The target is the head decoration protein from Hyphomicrobiales.

Target sequence: MTTQTMGARDEEFILAELDGALSRSNATLKLGENLAAGTVLEDDGAGKLIACSGDLNTAGDELVTPVAGILCRTTDATDADTDVAILDATSAVKDDLVVYPTESTAGGEKVAVVASLLALGIKVR

Starting nanobody, numbered sequentially along the chain: DVQLQASGGGSVQAGGSLRLSCVASQNIELILLMGWYRQVPGSQRERVALIAREDTAYAGSVEGRFTISRDNAKNSIYLQMNNLKPEDSAVYYCRAVRRGPYWGQGTQVTVSS

In silico complex, binder last:
């Protein structure tokens, strides 16, 4: 049992979700990631998840890689690919407990993430 | 297809205000991200402001002076432009980001010194 970090509590960011964990999926957090609960995730292109980069298209308004979901529990995958649960469907989350990608000087990354979350059915409140 | 109609441009002296409107042909609640862009002839379009539900982002050059908003009931977004400067002169376009290039026709904003 790994020691729990001093970050946000697991699942605290979730305000509402469908019964029976219908808003969640199982996924693989990629080797090398060490992420707090509430971190927004993207697919690395090979079916494993990493922290959302926030990289935007040329127009500056859409994520190059859409959001795959939000990490439900603080997870340390430093030494191995690690099975995780992600929130990826109809739900509501607390804005101040979601971990967004770092904003560039030009900005727009959070706005694009919020739109990508809405596309999954995840409302940010 | 989403059709966008921008209006509200015009001429104003520096320090003045204008409010741009953009009306969409479809329910904008289904259009998750919208925004305003501007272009001076010979330059690329510059992102001015974005809105996704309640979250907004602004270009540094307009932050504090411009406010983007949406009214889902009127299928519209707006750009309130205050304390206008000559460098704000451009054709302003609205855009809907939904699986394709949905742009409105531009509306000219001219700010004289």
């Amino acid at each position: 049992m790994t020691t729990q970090t001093m970050g946000a509590r697991d699942e605290e960011f979730i305000l509402a979700e469908l019964d029976g964990a219908l808003s969640r999926s199982n996924a693989t957090l990629k080797l090398g990631e060490n992420l707090a609960a509430g971190t927004v995730l993207e697919d690395d292109g090979a079916g494993k998840l990493i922290a959302c980069s926030g990289d935007l298209n040329t127009a500056g308004d859409e994520l190059v890689t859409p959001v795959a979901g939000i990490l439900c529990r603080t997870t340390d995958a430093t030494d191995a690919d690690t099975d995780v649960a992600i929130l990826d469907a109809t739900s509501a989350v607390k804005d101040d407990l979601v971990v967004y990608p770092t904003e560039s000087t030009a900005g727009g990354e959070k706005v694009a993430v919020v739109a990508s979350l809405l596309a999954l059915g995840i409302k940010v409140r | 297809d989403v059709q966008l109609q921008a209006s509200g441009g015009g001429s104003v002296q520096a320090g003045g205000s204008l409010r741009l409107s953009c009306v969409a042909s479809q329910n904008i609640e289904l259009i998750l991200l919208m925004g305003w862009y501007r272009q001076v002839p010979g330059s690329q379009r510059e992102r001015v402001a974005l809105i996704a539900r309640e979250d907004t982002a602004y270009a540094g050059s307009v932050e504090g002076r411009f406010t983007i908003s949406r009214d889902n009931a009127k299928n519209s977004i707006y750009l309130q432009m205050n304390n206008l400067k000559p460098e704000d002169s451009a054709v302003y376009y609205c855009r809907a980001v939904r699986r394709g290039p949905y742009w409105g026709q531009g509306t000219q904003v001219t700010v004289s010194s």

All structures and binding effects here are computed, and experiments would be needed to confirm them.

Problem. What does R53F, in the nanobody's CDR2, do to the starting design?

Solution. Predicted binding stays about the same. The starting design cannot be placed reliably on the target, so there are no old contacts to compare. The new ring rests against the target's L118, but this hydrophobic contact brings no clear advantage, and the change is not kept.

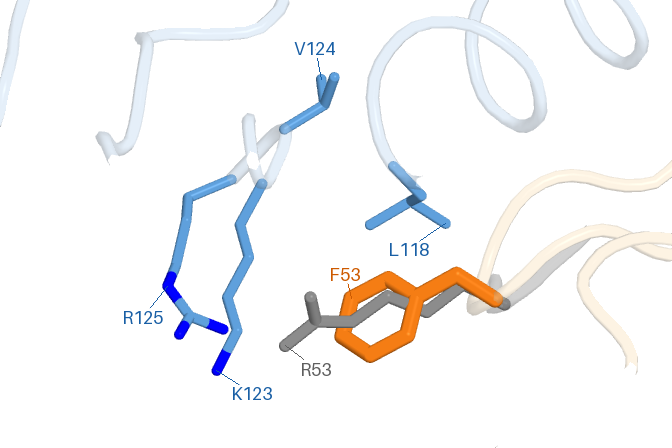
R53F near target L118, K123, V124 and R125, with the old side chain gray, the new one orange and target residues blue, as in all close-ups. Only one of the repeated predictions is pictured each time, with dashes for its possible hydrogen bonds; some don't hold up in repeat predictions, and the text doesn't count them.

Problem. How does D55G, also in CDR2, compare with the starting design?

Solution. This mutant is predicted to bind worse. Neither version has a dependable bound position, so contacts cannot explain the drop. Glycine removes the negative charge along with the side chain, which suggests that shedding the charge is not sufficient.

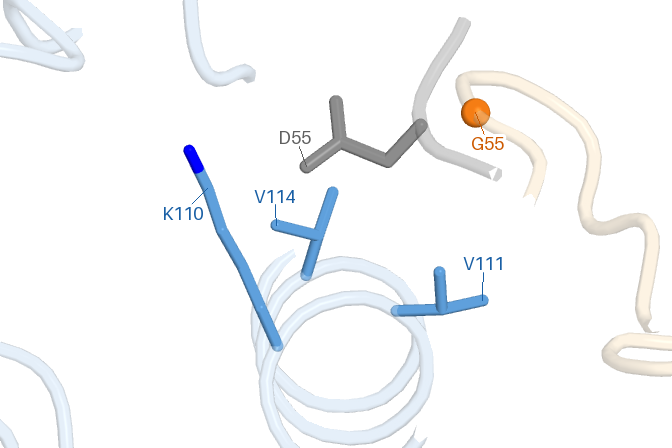
D55G with target K110, V111 and V114.

Problem. What if the starting design takes D55Q instead?

Solution. Computed binding goes up. Where the aspartate version had no settled placement, Q55 lies against V111 and V114 on a target helix. A longer, neutral side chain probably suits these valines better than a short, charged one. This mutant becomes the current lead.

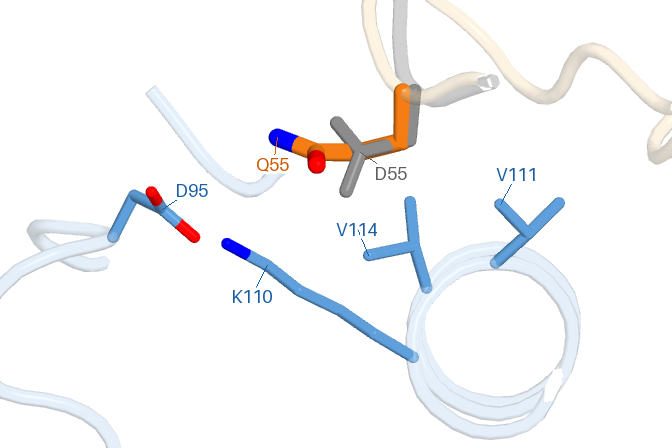
D55Q with target D95, K110, V111 and V114.

Problem. With Q55 in place, what is the effect of R53Q?

Solution. The change is expected to enhance affinity greatly. In the current lead, R53 touches the target's L118 but brings its positive charge close to the target's K123 and R125. Glutamine keeps the L118 contact, adds contacts with K123 and V124, and hydrogen bonds to the backbone of V114, I122 and V124.

The likely benefit is twofold: charge repulsion disappears, and an amide that can both donate and accept hydrogen bonds finds partners where the target's helix and strand lie side by side. R53Q is carried forward.

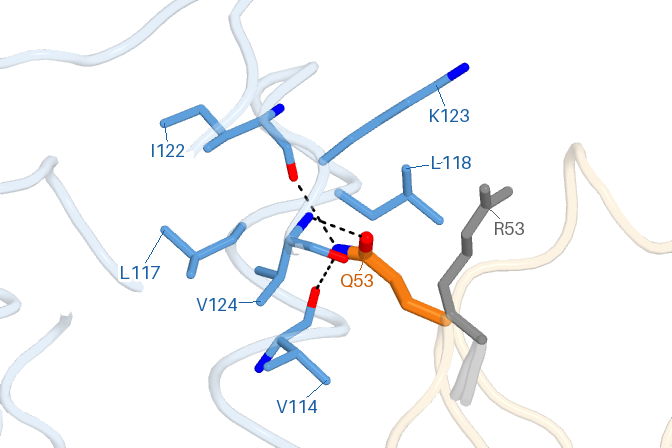
R53Q with target V114, L117, L118, I122, K123 and V124.

Problem. How does the R53Q/D55Q nanobody respond to V97I in CDR3?

Solution. It is predicted to bind far better. Valine touches only E62 in a target loop, while isoleucine, one carbon larger, also reaches D61. Acidic residues have carbon atoms that a nonpolar neighbor can cover, so a snugger fit may be responsible, though the gain is large for so small an addition. The current lead is now R53Q/D55Q/V97I.

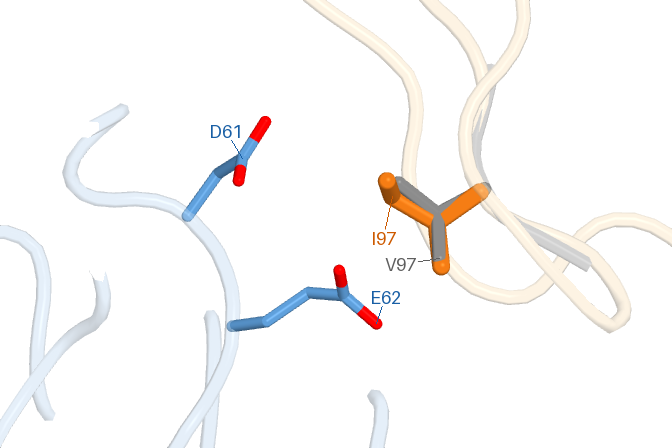
V97I with target D61 and E62.

Problem. What follows from R95S, nearby in CDR3?

Solution. Computed binding goes down sharply. The nanobody's R95 lies against the target's D61 and forms a salt bridge with it, whereas the short, neutral serine makes no lasting contact. The nanobody's framework residue Y37 also loses its hydrogen bond to the backbone of target A59. Arginine therefore seems to steady the wider grip on this loop, and it stays.

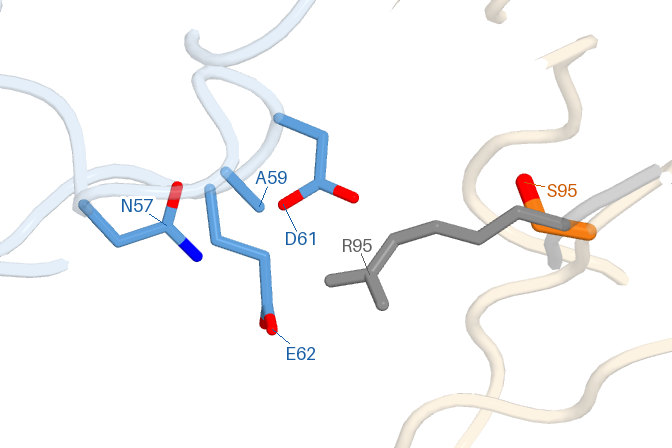
R95S with target N57, A59, D61 and E62.

Problem. Does Y58L, in CDR2, alter the prediction?

Solution. The mutant scores about level with the current lead. Tyrosine only grazes the target's A106, and leucine has no persistent contact at all. A position so peripheral probably has little to contribute, and Y58 is retained.

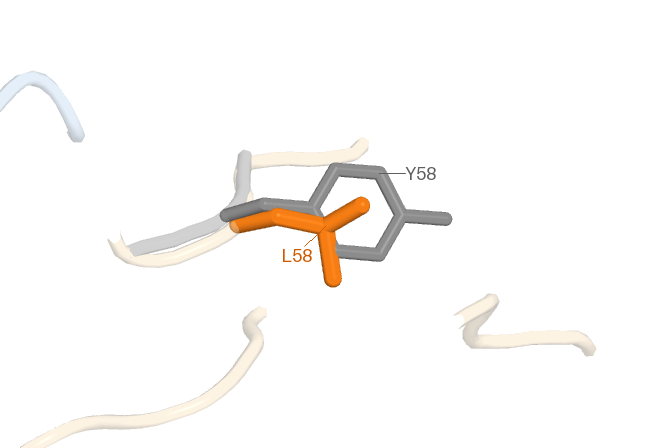
Y58L, with no target residue close enough to be drawn.

Problem. What happens when CDR2 receives A52V?

Solution. The change is predicted to diminish binding greatly. Alanine fits against V111 and A115 on the target helix. Valine keeps those contacts and adds V114, and the nanobody's A57 now touches V111 as well. However, the neighboring Q53 loses its hydrogen bonds to the backbone of target V114 and I122, along with its contact with K123.

The branched side chain probably pushes Q53 out of position, costing more than the extra hydrophobic contact returns. A52 stays.

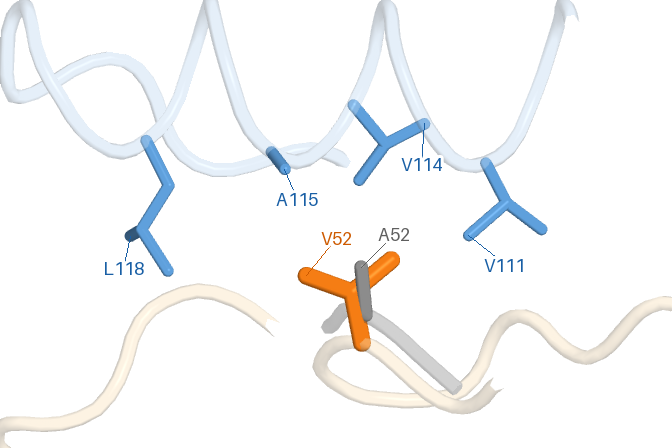
A52V with target V111, V114, A115 and L118.

Problem. How does Q55T compare with the current lead?

Solution. Predicted affinity hardly moves. In the current lead, Q55 hydrogen bonds to the target's D95 and K110 and lies against K110, V111 and V114. Threonine gives up the hydrogen bonds but preserves the packing. This suggests that the bonds add little net benefit, perhaps because water can satisfy the same groups. The change is not adopted.

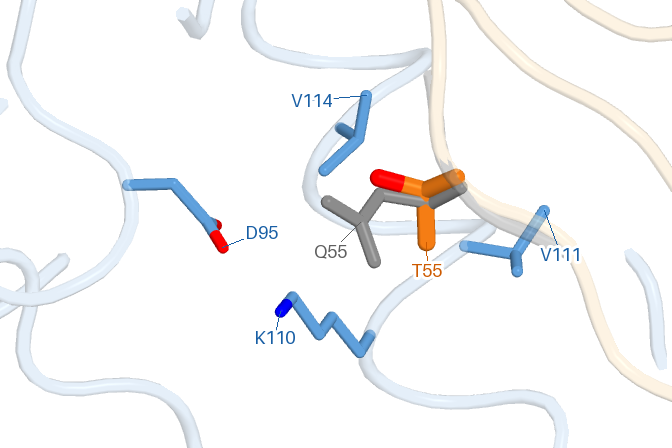
Q55T with target D95, K110, V111 and V114.

Problem. And what of a larger residue there, Q55Y?

Solution. Computed binding is again essentially unchanged. Tyrosine lacks glutamine's hydrogen bonds and its contact with target V111, and instead spreads across D95, K110, V114 and V124. Meanwhile the nanobody's Q53 loses its packing against V124. The gains and losses may cancel, and the position appears to accept neutral side chains of quite different sizes. Q55 remains.

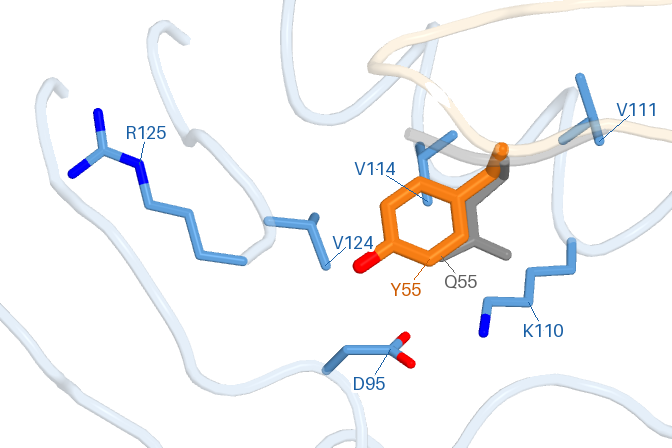
Q55Y with target D95, K110, V111, V114, V124 and R125.

Problem. Back in CDR3, what does I97T do?

Solution. It is expected to reduce affinity. Isoleucine spans the target's D61 and E62, but threonine touches only E62, as valine did. Both smaller residues fare worse than isoleucine, which points to reach as the useful property. Threonine's hydroxyl gains no hydrogen bond to the target in return, and I97 is kept.

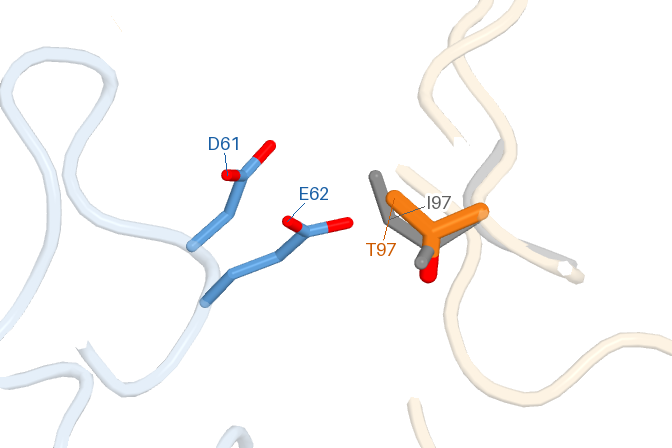
I97T with target D61 and E62.

Problem. How does the A52S mutant fare?

Solution. It scores far below the current lead. Alanine sits against the target's V111 and A115, while the serine version can no longer be positioned with confidence, leaving no new contacts to examine. A hydroxyl may be costly to bury on this nonpolar face. Taken with A52V, the result suggests a site that needs something both small and nonpolar, so alanine stays.

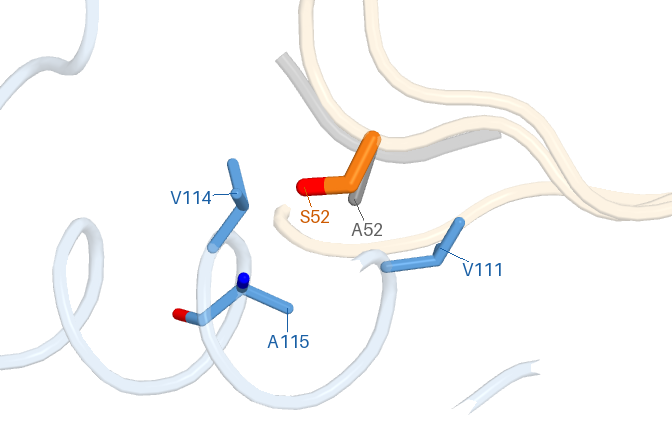
A52S with target V111, V114 and A115.

Problem. What is the result of Q53Y in CDR2?

Solution. This mutant is predicted to bind worse. Tyrosine still touches the target's L118, K123 and V124, and it adds both packing and a hydrogen bond with R125. But glutamine's bonds to the backbone of V114, I122 and V124 are gone, and the nanobody's Q55 slips off V111. Those backbone bonds appear to be worth more than the ring's broader coverage. Q53 is retained.

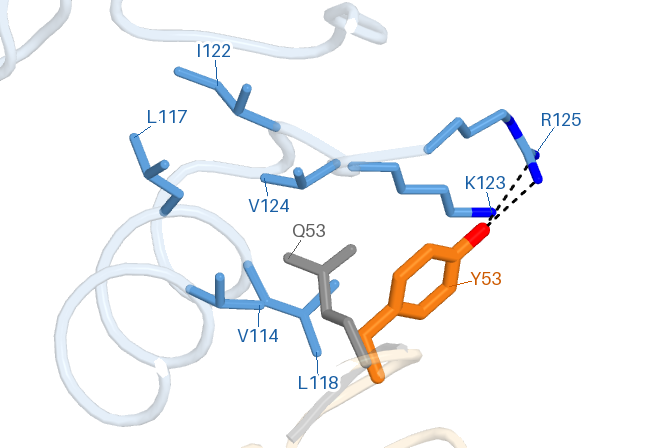
Q53Y with target V114, L117, L118, I122, K123, V124 and R125.

Problem. What does I51P, in the same loop, do to the current lead?

Solution. Computed binding goes down steeply. Isoleucine only brushes the target's V111, so that contact hardly explains the loss, and the proline version has no reliable placement. Proline restricts the backbone and lacks an amide hydrogen, so it may distort the segment that presents the nanobody's A52 and Q53. The change is discarded.

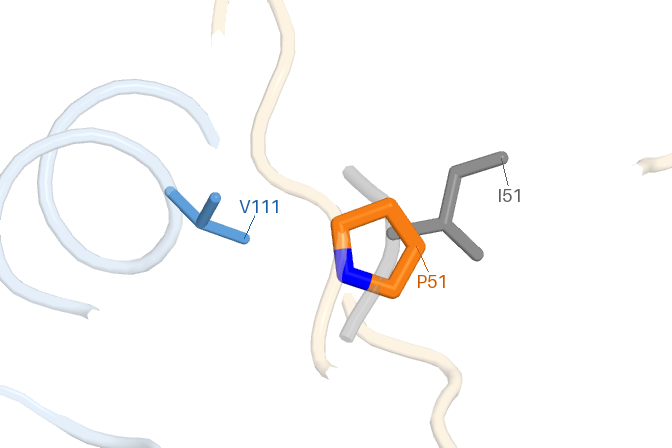
I51P, laid onto the earlier design's pose, with target V111.

Problem. How does Q53E, which swaps an amide for a carboxylate, compare?

Solution. It is predicted to diminish binding. Glutamate touches the target's V114 and L118 but loses glutamine's backbone hydrogen bonds and its contacts with K123 and V124. The nanobody's A52 also loses contact with V111.

One might expect attraction to the target's K123 and R125, yet no salt bridge forms. Glutamate has nearly the same shape as glutamine but cannot donate hydrogen bonds to backbone carbonyls, which probably explains the difference. Glutamine stays.

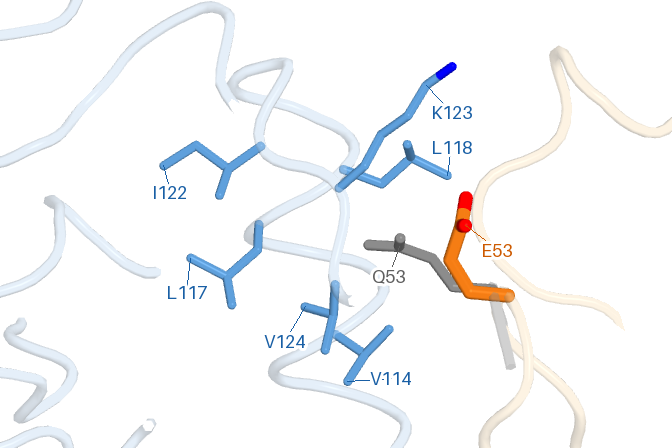
Q53E with target V114, L117, L118, I122, K123 and V124.

Problem. What happens with R95E in CDR3?

Solution. The mutant is predicted to bind far worse. Arginine pairs with the target's D61, whereas the glutamate version yields no trustworthy bound arrangement. Reversing the charge would remove the salt bridge and probably repel the target's D61 and E62. As with serine, the result favors keeping R95.

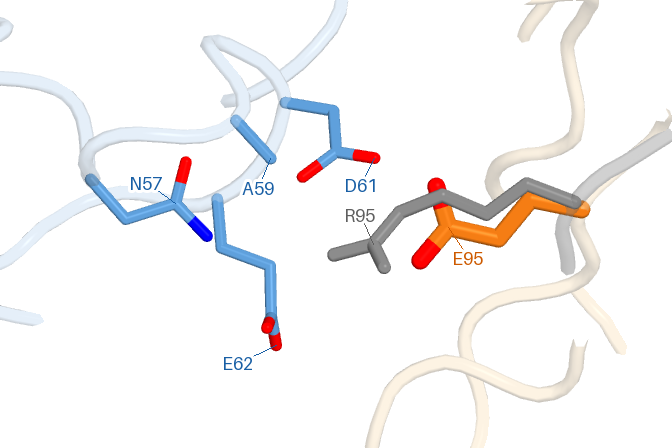
R95E, laid onto the earlier design's pose, with target N57, A59, D61 and E62.

The best design overall is R53Q/D55Q/V97I. It is predicted to bind far better than the starting nanobody, and its interface is modelled with confidence.

Final sequence: DVQLQASGGGSVQAGGSLRLSCVASQNIELILLMGWYRQVPGSQRERVALIAQEQTAYAGSVEGRFTISRDNAKNSIYLQMNNLKPEDSAVYYCRAIRRGPYWGQGTQVTVSS

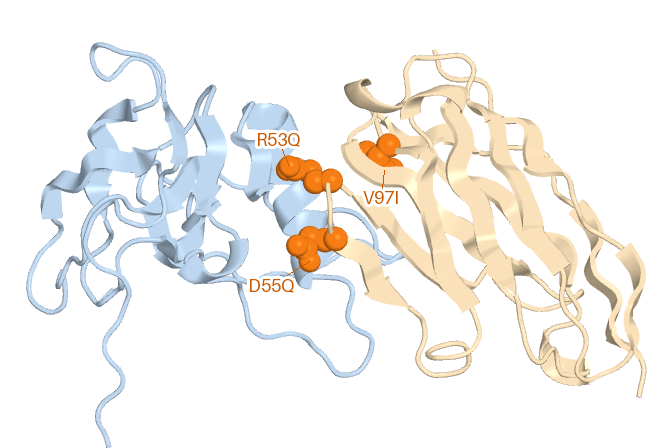
The whole final complex, with the target pale blue, the nanobody pale orange and the side chains that differ from the start as orange spheres.

Against the target's helix and adjoining strand, the predictions favor a small nonpolar alanine at nanobody position 52 and a neutral glutamine at 53 that can hydrogen bond to the target backbone. Position 55 is more forgiving, with glutamine, threonine and tyrosine performing similarly. The nanobody's L32, L33 and L50 add hydrophobic cover over target V111, A115, L118 and A119, though they were never varied.

At the target's acidic loop, the predictions favor arginine at nanobody position 95 to pair with D61, and isoleucine at 97 to span D61 and E62. The framework residues Y37 and R47, also never varied, contribute hydrogen bonds: Y37 to target A59 and D61, and R47 to the backbone of G60, A106 and G107.

On the nanobody, the predictions argue against proline at 51, added bulk or polarity at 52, either charge or a tyrosine ring at 53, aspartate or glycine at 55, loss of the positive charge at 95, and a shorter side chain at 97.